The target is RNA 2',3'-cyclic phosphodiesterase from Aquifex aeolicus.

Target sequence: MKVVRAFVGFFTSKSINEVAERIKKEVDLKIMGKWVEPQNVHMTLQFLGDITEAQAIEVIKNLQEISKKNIPFRIKYKGLGVFPDVKRPRVLWIGVSEGANKLTNLAKEVARLNAKKGIIPKNSKNFVPHVTICRIKSYDRKTLNELLRKYRTVEFGEDEVNKIALISSTLTSVGPIYTVVEEFYLGG

Starting nanobody binder, numbered sequentially along its chain: QVQLVESGGGMVQPGGSLRLSCAASGDTFWYDDMSWVRRAPGKGPEWVSTIDPSGEWTYYADSVKGRFTISRDNAKNTLYLQMNSLKPEDTALYYCARDMATWGWDKDYDHWGQGTQVTVSS

Computed backbone of the complex, before any changes:
């Protein structure tokens, strides 16, 4: 049975898409890894992992329902963080201030409907709104700590969240390729 | 579903070596970051090592750097941990796990094996 690696989310606007390139230049090779290209910068609401075509159809039906019940809202991008933690930084990301609760509620609704179709375990944990900008390979500790401190209160821009999509990913030798399988505009 | 089965544990003397294996079943092993995590008696889980899908990027806890080597064979859906220069403090139940930290989950891992016991004693 063929599966695809997929998530529910949306691509970010131009206001945030170039932040990865600016920070990459600022750290000047002292943080190295796979920096996210502007066209690949996105917000994940739910990571689905590997799903079948039948499961993708159910997710699409759920996203259509959710889109009718939600209206567009504003989010503000603020601050930098890392996953899983500062002692083991593997992912550098941009956080969300304004609109974080609305993103969280939207992600919970997506997870709830998909769980009813058996697509993800019901024991989901807390959602952390974020936009990945680098998958870190190596880093200078001082440089990373200074970067996180410098940007803790910096606002990078804003977006209007006006659509949600099922997006598939294919890992290639040059990085991931993201394909929108289906998208729905909020506000029915 | 991904299923993970660890093997290769046992008893060794200090200074000895073991090679752990983790057999993965399922359809996307080669897409995932994979980790080794250990649980010593009376302690919580401790991260040991992570390897990215390509096998090119490896990460190690300070306590094992230079002694342990993580690798993967995606054609065989198998993860390995070569453990050299073993010390009594390496005694633990060792698990392999699918690492989900890059997807923003509040859990680091979504699947675990049953574990394989490593005991280092004279």
């Amino acid at each position: 049975m063929k599966v695809v690696r997929a998530f529910v989310g949306f691509f970010t606007s131009k206001s945030i898409n170039e932040v990865a390139e600016r920070i990459k230049k600022e750290v000047d090779l002292k943080i190295m890894g796979k920096w996210v290209e502007p066209q690949n910068v996105h917000m994940t609401l739910q990571f689905l992992g590997d799903i079948t075509e039948a499961q993708a159809i159910e997710v699409i039906k759920n996203l259509q329902e959710i889109s009718k019940k939600n209206i567009p809202f504003r989010i503000k991008y603020k601050g930098l963080g890392v996953f899983p933690d500062v002692k083991r930084p593997r992912v550098l990301w941009i956080g969300v201030s304004e609109g974080a609760n609305k993103l969280t509620n939207l992600a919970k609704e997506v997870a709830r409907l998909n769980a009813k179709k058996g697509i993800i375990p019901k024991n989901s944990k807390n959602f952390v709104p974020h936009v990945t900008i680098c998958r870190i390979k190596s880093y200078d500790r001082k440089t990373l700590n200074e970067l996180l401190r410098k940007y803790r209160t910096v606002e990078f821009g804003e977006d209007e969240v006006n659509k949600i999509a099922l997006i598939s990913s294919t890992l290639t030798s040059v990085g991931p390729i993201y394909t929108v399988v289906e998208e729905f505009y909020l506000g029915g | 579903q991904v299923q993970l089965v660890e093997s290769g544990g046992g008893m060794v003397q200090p200074g000895g070596s073991l090679r752990l294996s983790c057999a993965a079943s399922g359809d996307t092993f080669w897409y995932d970051d994979m980790s080794w995590v250990r649980r010593a008696p009376g302690k919580g889980p401790e991260w040991v090592s992570t390897i990215d899908p390509s096998g090119e990027w490896t990460y190690y806890a300070d306590s094992v750097k230079g002694r342990f080597t993580i690798s993967r064979d995606n054609a065989k859906n198998t993860l390995y941990l070569q453990m050299n220069s073993l010390k009594p403090e390496d005694t633990a139940l060792y698990y392999c796990a699918r690492d989900m930290a890059t997807w923003g989950w509040d859990k680091d891992y979504d699947h675990w094996g049953q574990g394989t016991q490593v005991t280092v004693s004279s």

All structures and binding effects described here are computed predictions, not laboratory measurements.

## Step 1: Asp32Phe

Problem: Asp32, in the binder's CDR1 loop, forms a salt bridge with target Arg5. Does Asp32Phe improve predicted binding, or is it a liability?

Solution: It is a predicted liability, and the starting sequence remains the working design. No reliable binding pose emerges, so the cause is uncertain, though a bulky, nonpolar ring may suit this spot poorly.

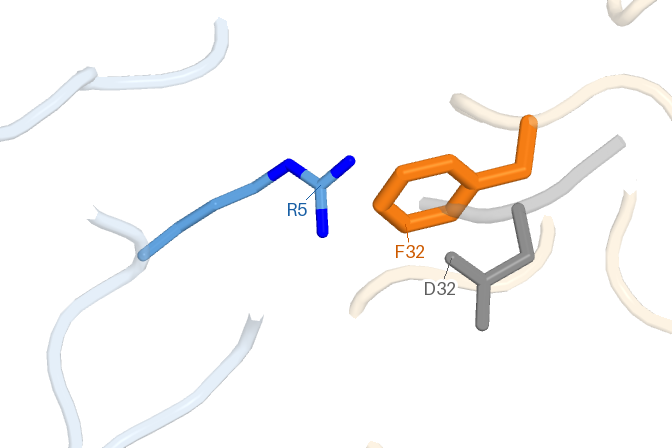
Asp32Phe near target Arg5, with the old side chain in gray, the new one in orange and the target in blue. These views use one predicted model apiece and draw its polar contacts as dashes; the discussion ignores those that don't recur across predictions.

## Step 2: Asp99Glu

Problem: Binder Asp99, in CDR3, makes a salt bridge with target Arg90. Identify the impact of Asp99Glu on predicted binding strength.

Solution: Predicted strength decreases, so Asp99 stays. The variant cannot be placed confidently on the target. Glutamate keeps the charge but adds a methylene, which suggests that reach matters in this pairing.

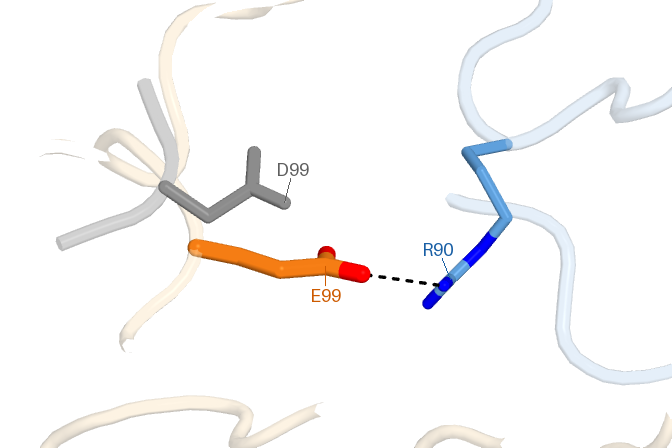
Asp99Glu with target Arg90.

## Step 3: Asp32Glu

Problem: Asp32Glu lengthens the binder's acidic partner for target Arg5. State how this substitution alters the modelled interaction.

Solution: It leaves predicted binding about the same and is not kept. The pose is uncertain, so we cannot tell whether the salt bridge survives.

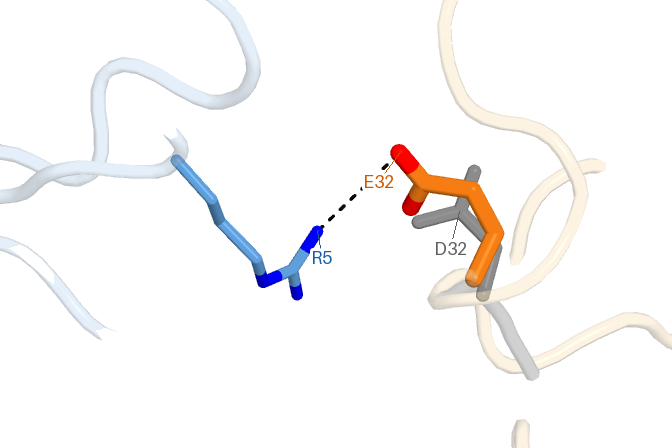
Asp32Glu with target Arg5.

## Step 4: Asp32His

Problem: Asp32His replaces the same CDR1 acid, paired with target Arg5, with an imidazole ring. What is the expected binding outcome?

Solution: Probably improved binding, and His32 enters the working design. The salt bridge disappears and histidine finds no consistent partner, so the contacts do not explain the gain. Being smaller and more polar than phenylalanine may make it easier to accommodate.

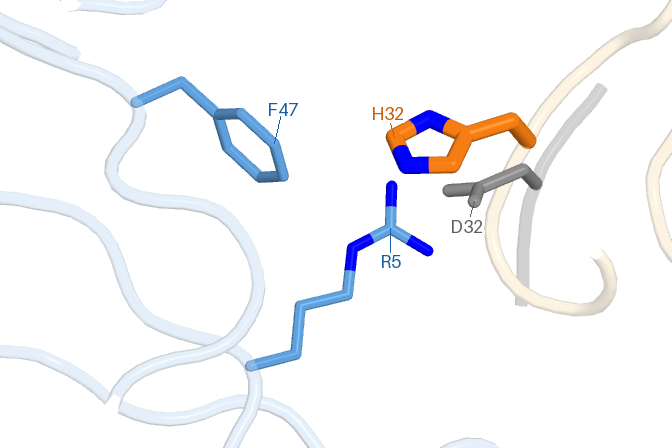
Asp32His with target Arg5 and Phe47.

## Step 5: Asp27Asn

Problem: Binder Asp27, in CDR1, has no stable contact with the target. Say whether Asp27Asn hurts or helps predicted binding.

Solution: Neither, and the working design is unchanged. Asn27 rests against target Asp50. Binder Thr28, Trp30 and His32 gain contacts with target Gly49, Asp50 and Phe47, respectively, while binder Trp57 loses target Lys34. Extra contacts need not add up to a better design.

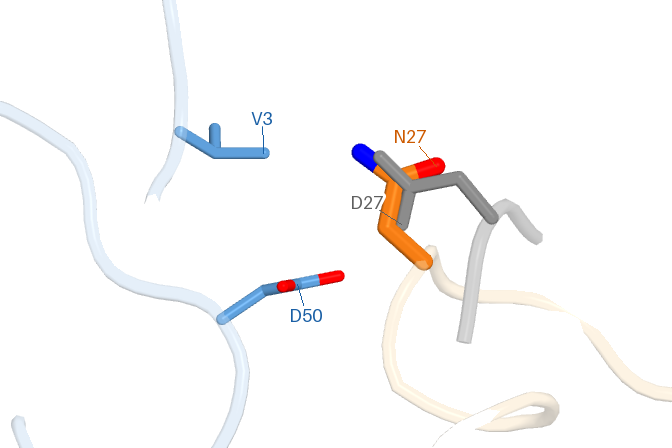
Asp27Asn with target Val3 and Asp50.

## Step 6: Glu56Val

Problem: Binder Glu56, in CDR2, only grazes target Lys137. Label Glu56Val as a gain, a loss or neutral for predicted binding.

Solution: A large predicted loss, so Glu56 stays. The variant has no dependable pose. So faint a contact hardly explains the drop, but the acid may supply longer-range attraction to this lysine-bearing surface.

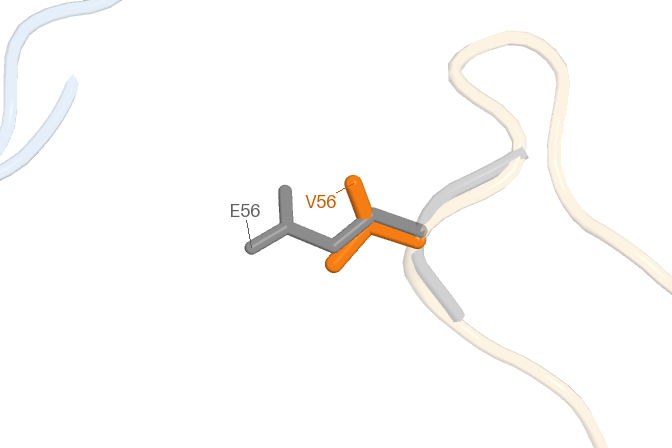
Glu56Val, with the previous binder overlaid on the new pose.

## Step 7: Asp27Tyr

Problem: Binder Asp27 still lacks a steady target partner. Does Asp27Tyr improve predicted binding, or is it a liability?

Solution: It greatly improves predicted binding, and Tyr27 joins His32 in the working design. The tyrosine only brushes target Asp50, but the backbone of binder Thr28 gains a hydrogen bond to that residue. Binder Tyr31 also meets target Val4, and binder Thr102 meets target Phe83. Since asparagine removes the charge without benefit, the ring may act by settling the loop.

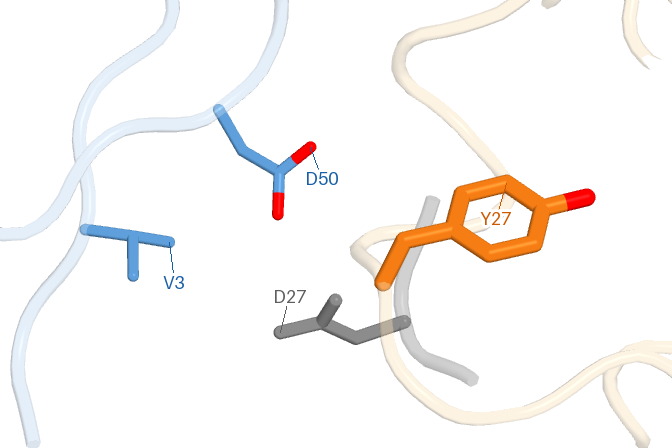
Asp27Tyr with target Val3 and Asp50.

## Step 8: Thr50Glu

Problem: Binder Thr50, in CDR2, lies against target Arg90. Identify the impact of Thr50Glu on predicted binding strength.

Solution: Predicted strength falls sharply, and Thr50 is retained. No trustworthy pose is found. An acid beside arginine looks attractive, but binder Asp33 and Asp99 already pair with Arg90, and another carboxylate may crowd or repel them.

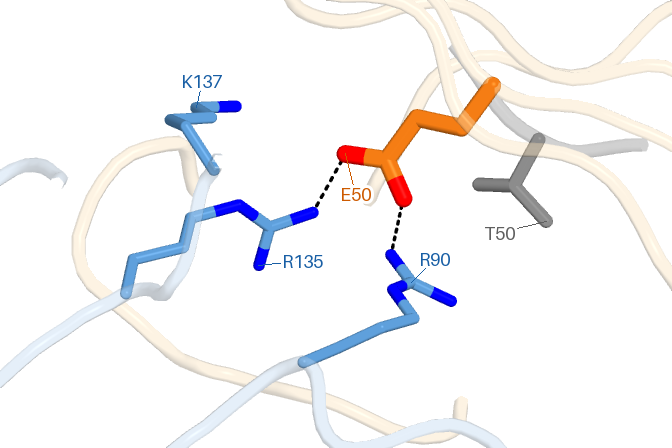
Thr50Glu with target Arg90, Arg135 and Lys137.

## Step 9: Ala101Tyr

Problem: Binder Ala101, in CDR3, sits against target Pro84. State how Ala101Tyr alters the modelled interaction.

Solution: The modelled interaction is greatly diminished, so Ala101 stays. Tyr101 contacts target Arg90, Val91 and Arg135, hydrogen bonding to both arginines, but the binder shifts. CDR1 picks up contacts with target Leu171 and Thr172, while binder Thr28 loses its hydrogen bonds and packing with target Asp50. The ring probably cannot fit without displacing the binder.

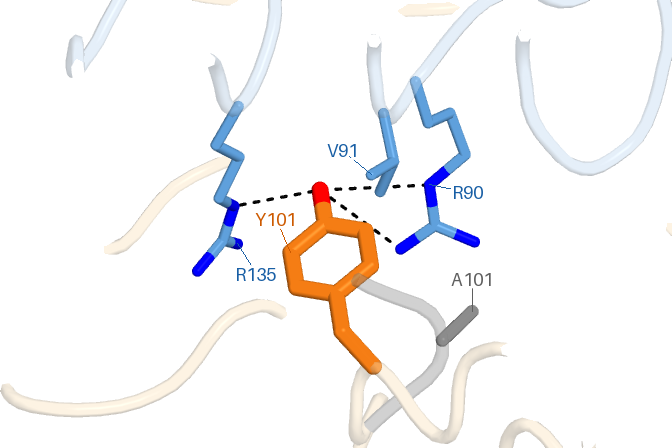
Ala101Tyr with target Arg90, Val91 and Arg135, the previous binder overlaid on the new pose.

## Step 10: Trp57Tyr

Problem: Binder Trp57, in CDR2, covers target Gly33, Lys34, Arg135, Ile136 and Lys137. What is the expected binding outcome of Trp57Tyr?

Solution: Probably improved binding, and Tyr57 is carried forward. It keeps the packing along target Arg135 to Lys137 and hydrogen bonds to the backbone of target Lys34. Elsewhere, binder Lys107 gains a hydrogen bond to target Asn123. Tyrosine may offer enough aromatic surface along with a well-placed hydroxyl.

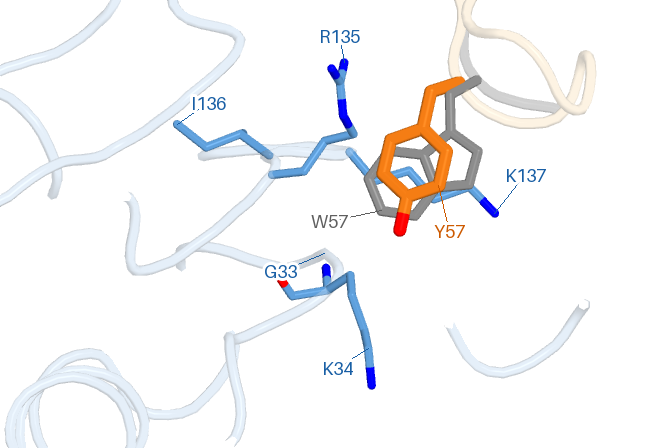
Trp57Tyr with target Gly33, Lys34, Arg135, Ile136 and Lys137.

## Step 11: Thr102Leu

Problem: Binder Thr102, in CDR3, touches target Phe83, Arg90 and Val91. Say whether Thr102Leu hurts or helps predicted binding.

Solution: Neither, so Thr102 stays. Leucine keeps those partners and reaches target Arg135. Other contacts come and go, with binder Pro53 leaving target Leu171, for example, and these trades may cancel out.

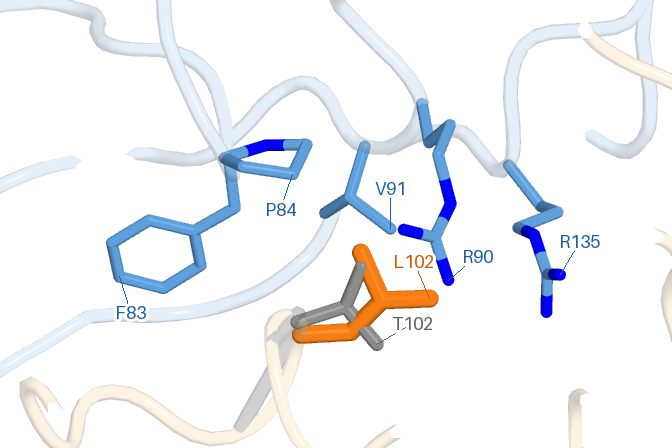
Thr102Leu with target Phe83, Pro84, Arg90, Val91 and Arg135.

## Step 12: Thr102Met

Problem: Thr102Met puts a long, flexible side chain where the binder's threonine meets target Phe83, Arg90 and Val91. Label it as a predicted gain, loss or neutral change.

Solution: Neutral, and it is not adopted. Methionine contacts target Val91 and Arg135 but gives up Phe83 and Arg90. Together with leucine, it suggests that this site tolerates hydrophobic bulk without rewarding it.

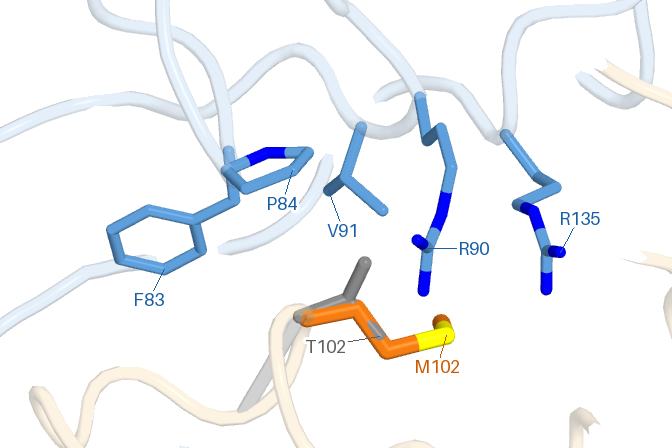
Thr102Met with target Phe83, Pro84, Arg90, Val91 and Arg135.

## Step 13: Tyr57Ser

Problem: Binder Tyr57 bonds to the backbone of target Lys34 and lies along target Arg135 to Lys137. Does Tyr57Ser improve predicted binding, or is it a liability?

Solution: It is a severe predicted liability, and Tyr57 stays. Serine makes only glancing contact with target Lys137. Binder Glu56 gains a salt bridge to target Lys34, but CDR1 loses contacts with target Val4 and Asp50. A hydroxyl apparently does little here without the ring's reach and surface.

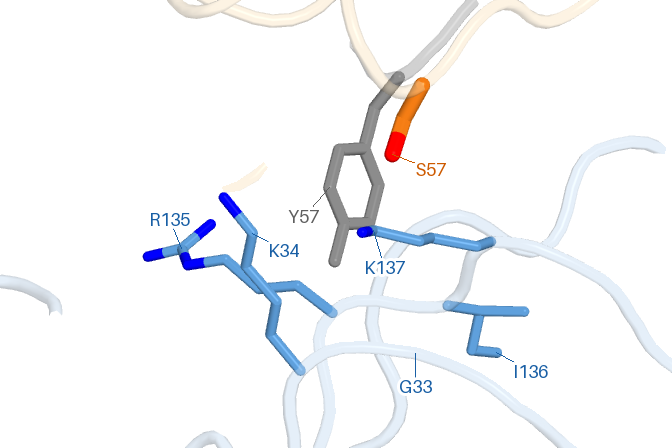
Tyr57Ser with target Gly33, Lys34, Arg135, Ile136 and Lys137.

## Step 14: Tyr59Gln

Problem: Binder Tyr59, in CDR2, leans on target Arg90 and hydrogen bonds to the backbone of target Ile136. Identify the impact of Tyr59Gln on predicted binding strength.

Solution: Predicted strength drops steeply, so Tyr59 remains. The variant's placement is unresolved. Glutamine can form hydrogen bonds, but it is probably too short and flexible to do both of tyrosine's jobs.

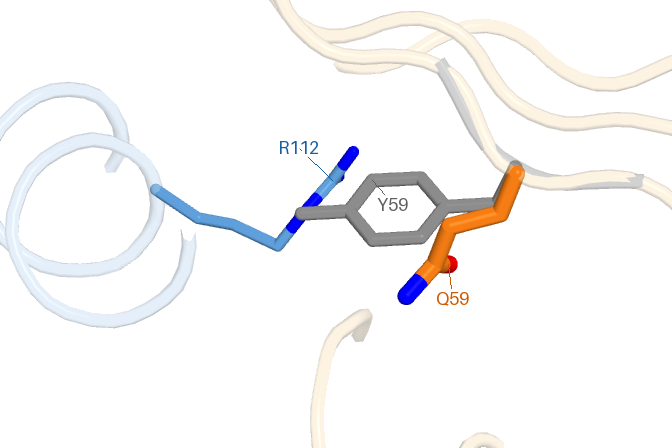
Tyr59Gln with target Arg112, the previous binder overlaid on the new pose.

## What this target favors

The best design carries Asp27Tyr, Asp32His and Trp57Tyr. It is predicted to bind far better than the start, with a confidently modelled interface.

Its sequence: QVQLVESGGGMVQPGGSLRLSCAASGYTFWYHDMSWVRRAPGKGPEWVSTIDPSGEYTYYADSVKGRFTISRDNAKNTLYLQMNSLKPEDTALYYCARDMATWGWDKDYDHWGQGTQVTVSS

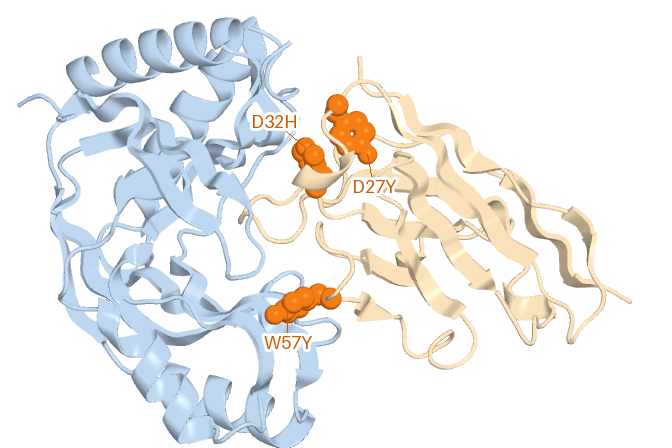
The final complex, with the target in pale blue, the binder in pale orange and the substituted side chains as orange spheres.

Around target Arg90, the predictions favor short acids and close packing. Binder Asp33 and Asp99 supply salt bridges, while a small Thr50 and an aromatic Tyr59 lie against the arginine. Nearby, they favor keeping Glu56 and an aromatic ring at binder position 57, preferably tyrosine.

In CDR1, the preferred residues are Tyr27 and His32. In the final model, binder Thr28 and His32 hydrogen bond to target Asp50, and binder Tyr31 covers target Val3 to Arg5.

In CDR3, small Ala101 is preferred to tyrosine, while position 102 accepts threonine, leucine or methionine. Binder Met100 and Trp103 rest on target Phe47, and binder Trp105 and Asp106 engage the target loop around Asn126, although no substitution tests these positions.

The predictions argue against phenylalanine at binder position 32, lengthening Asp99, adding glutamate at 50, replacing Glu56 with valine, placing a large ring at 101, or removing the rings at 57 and 59.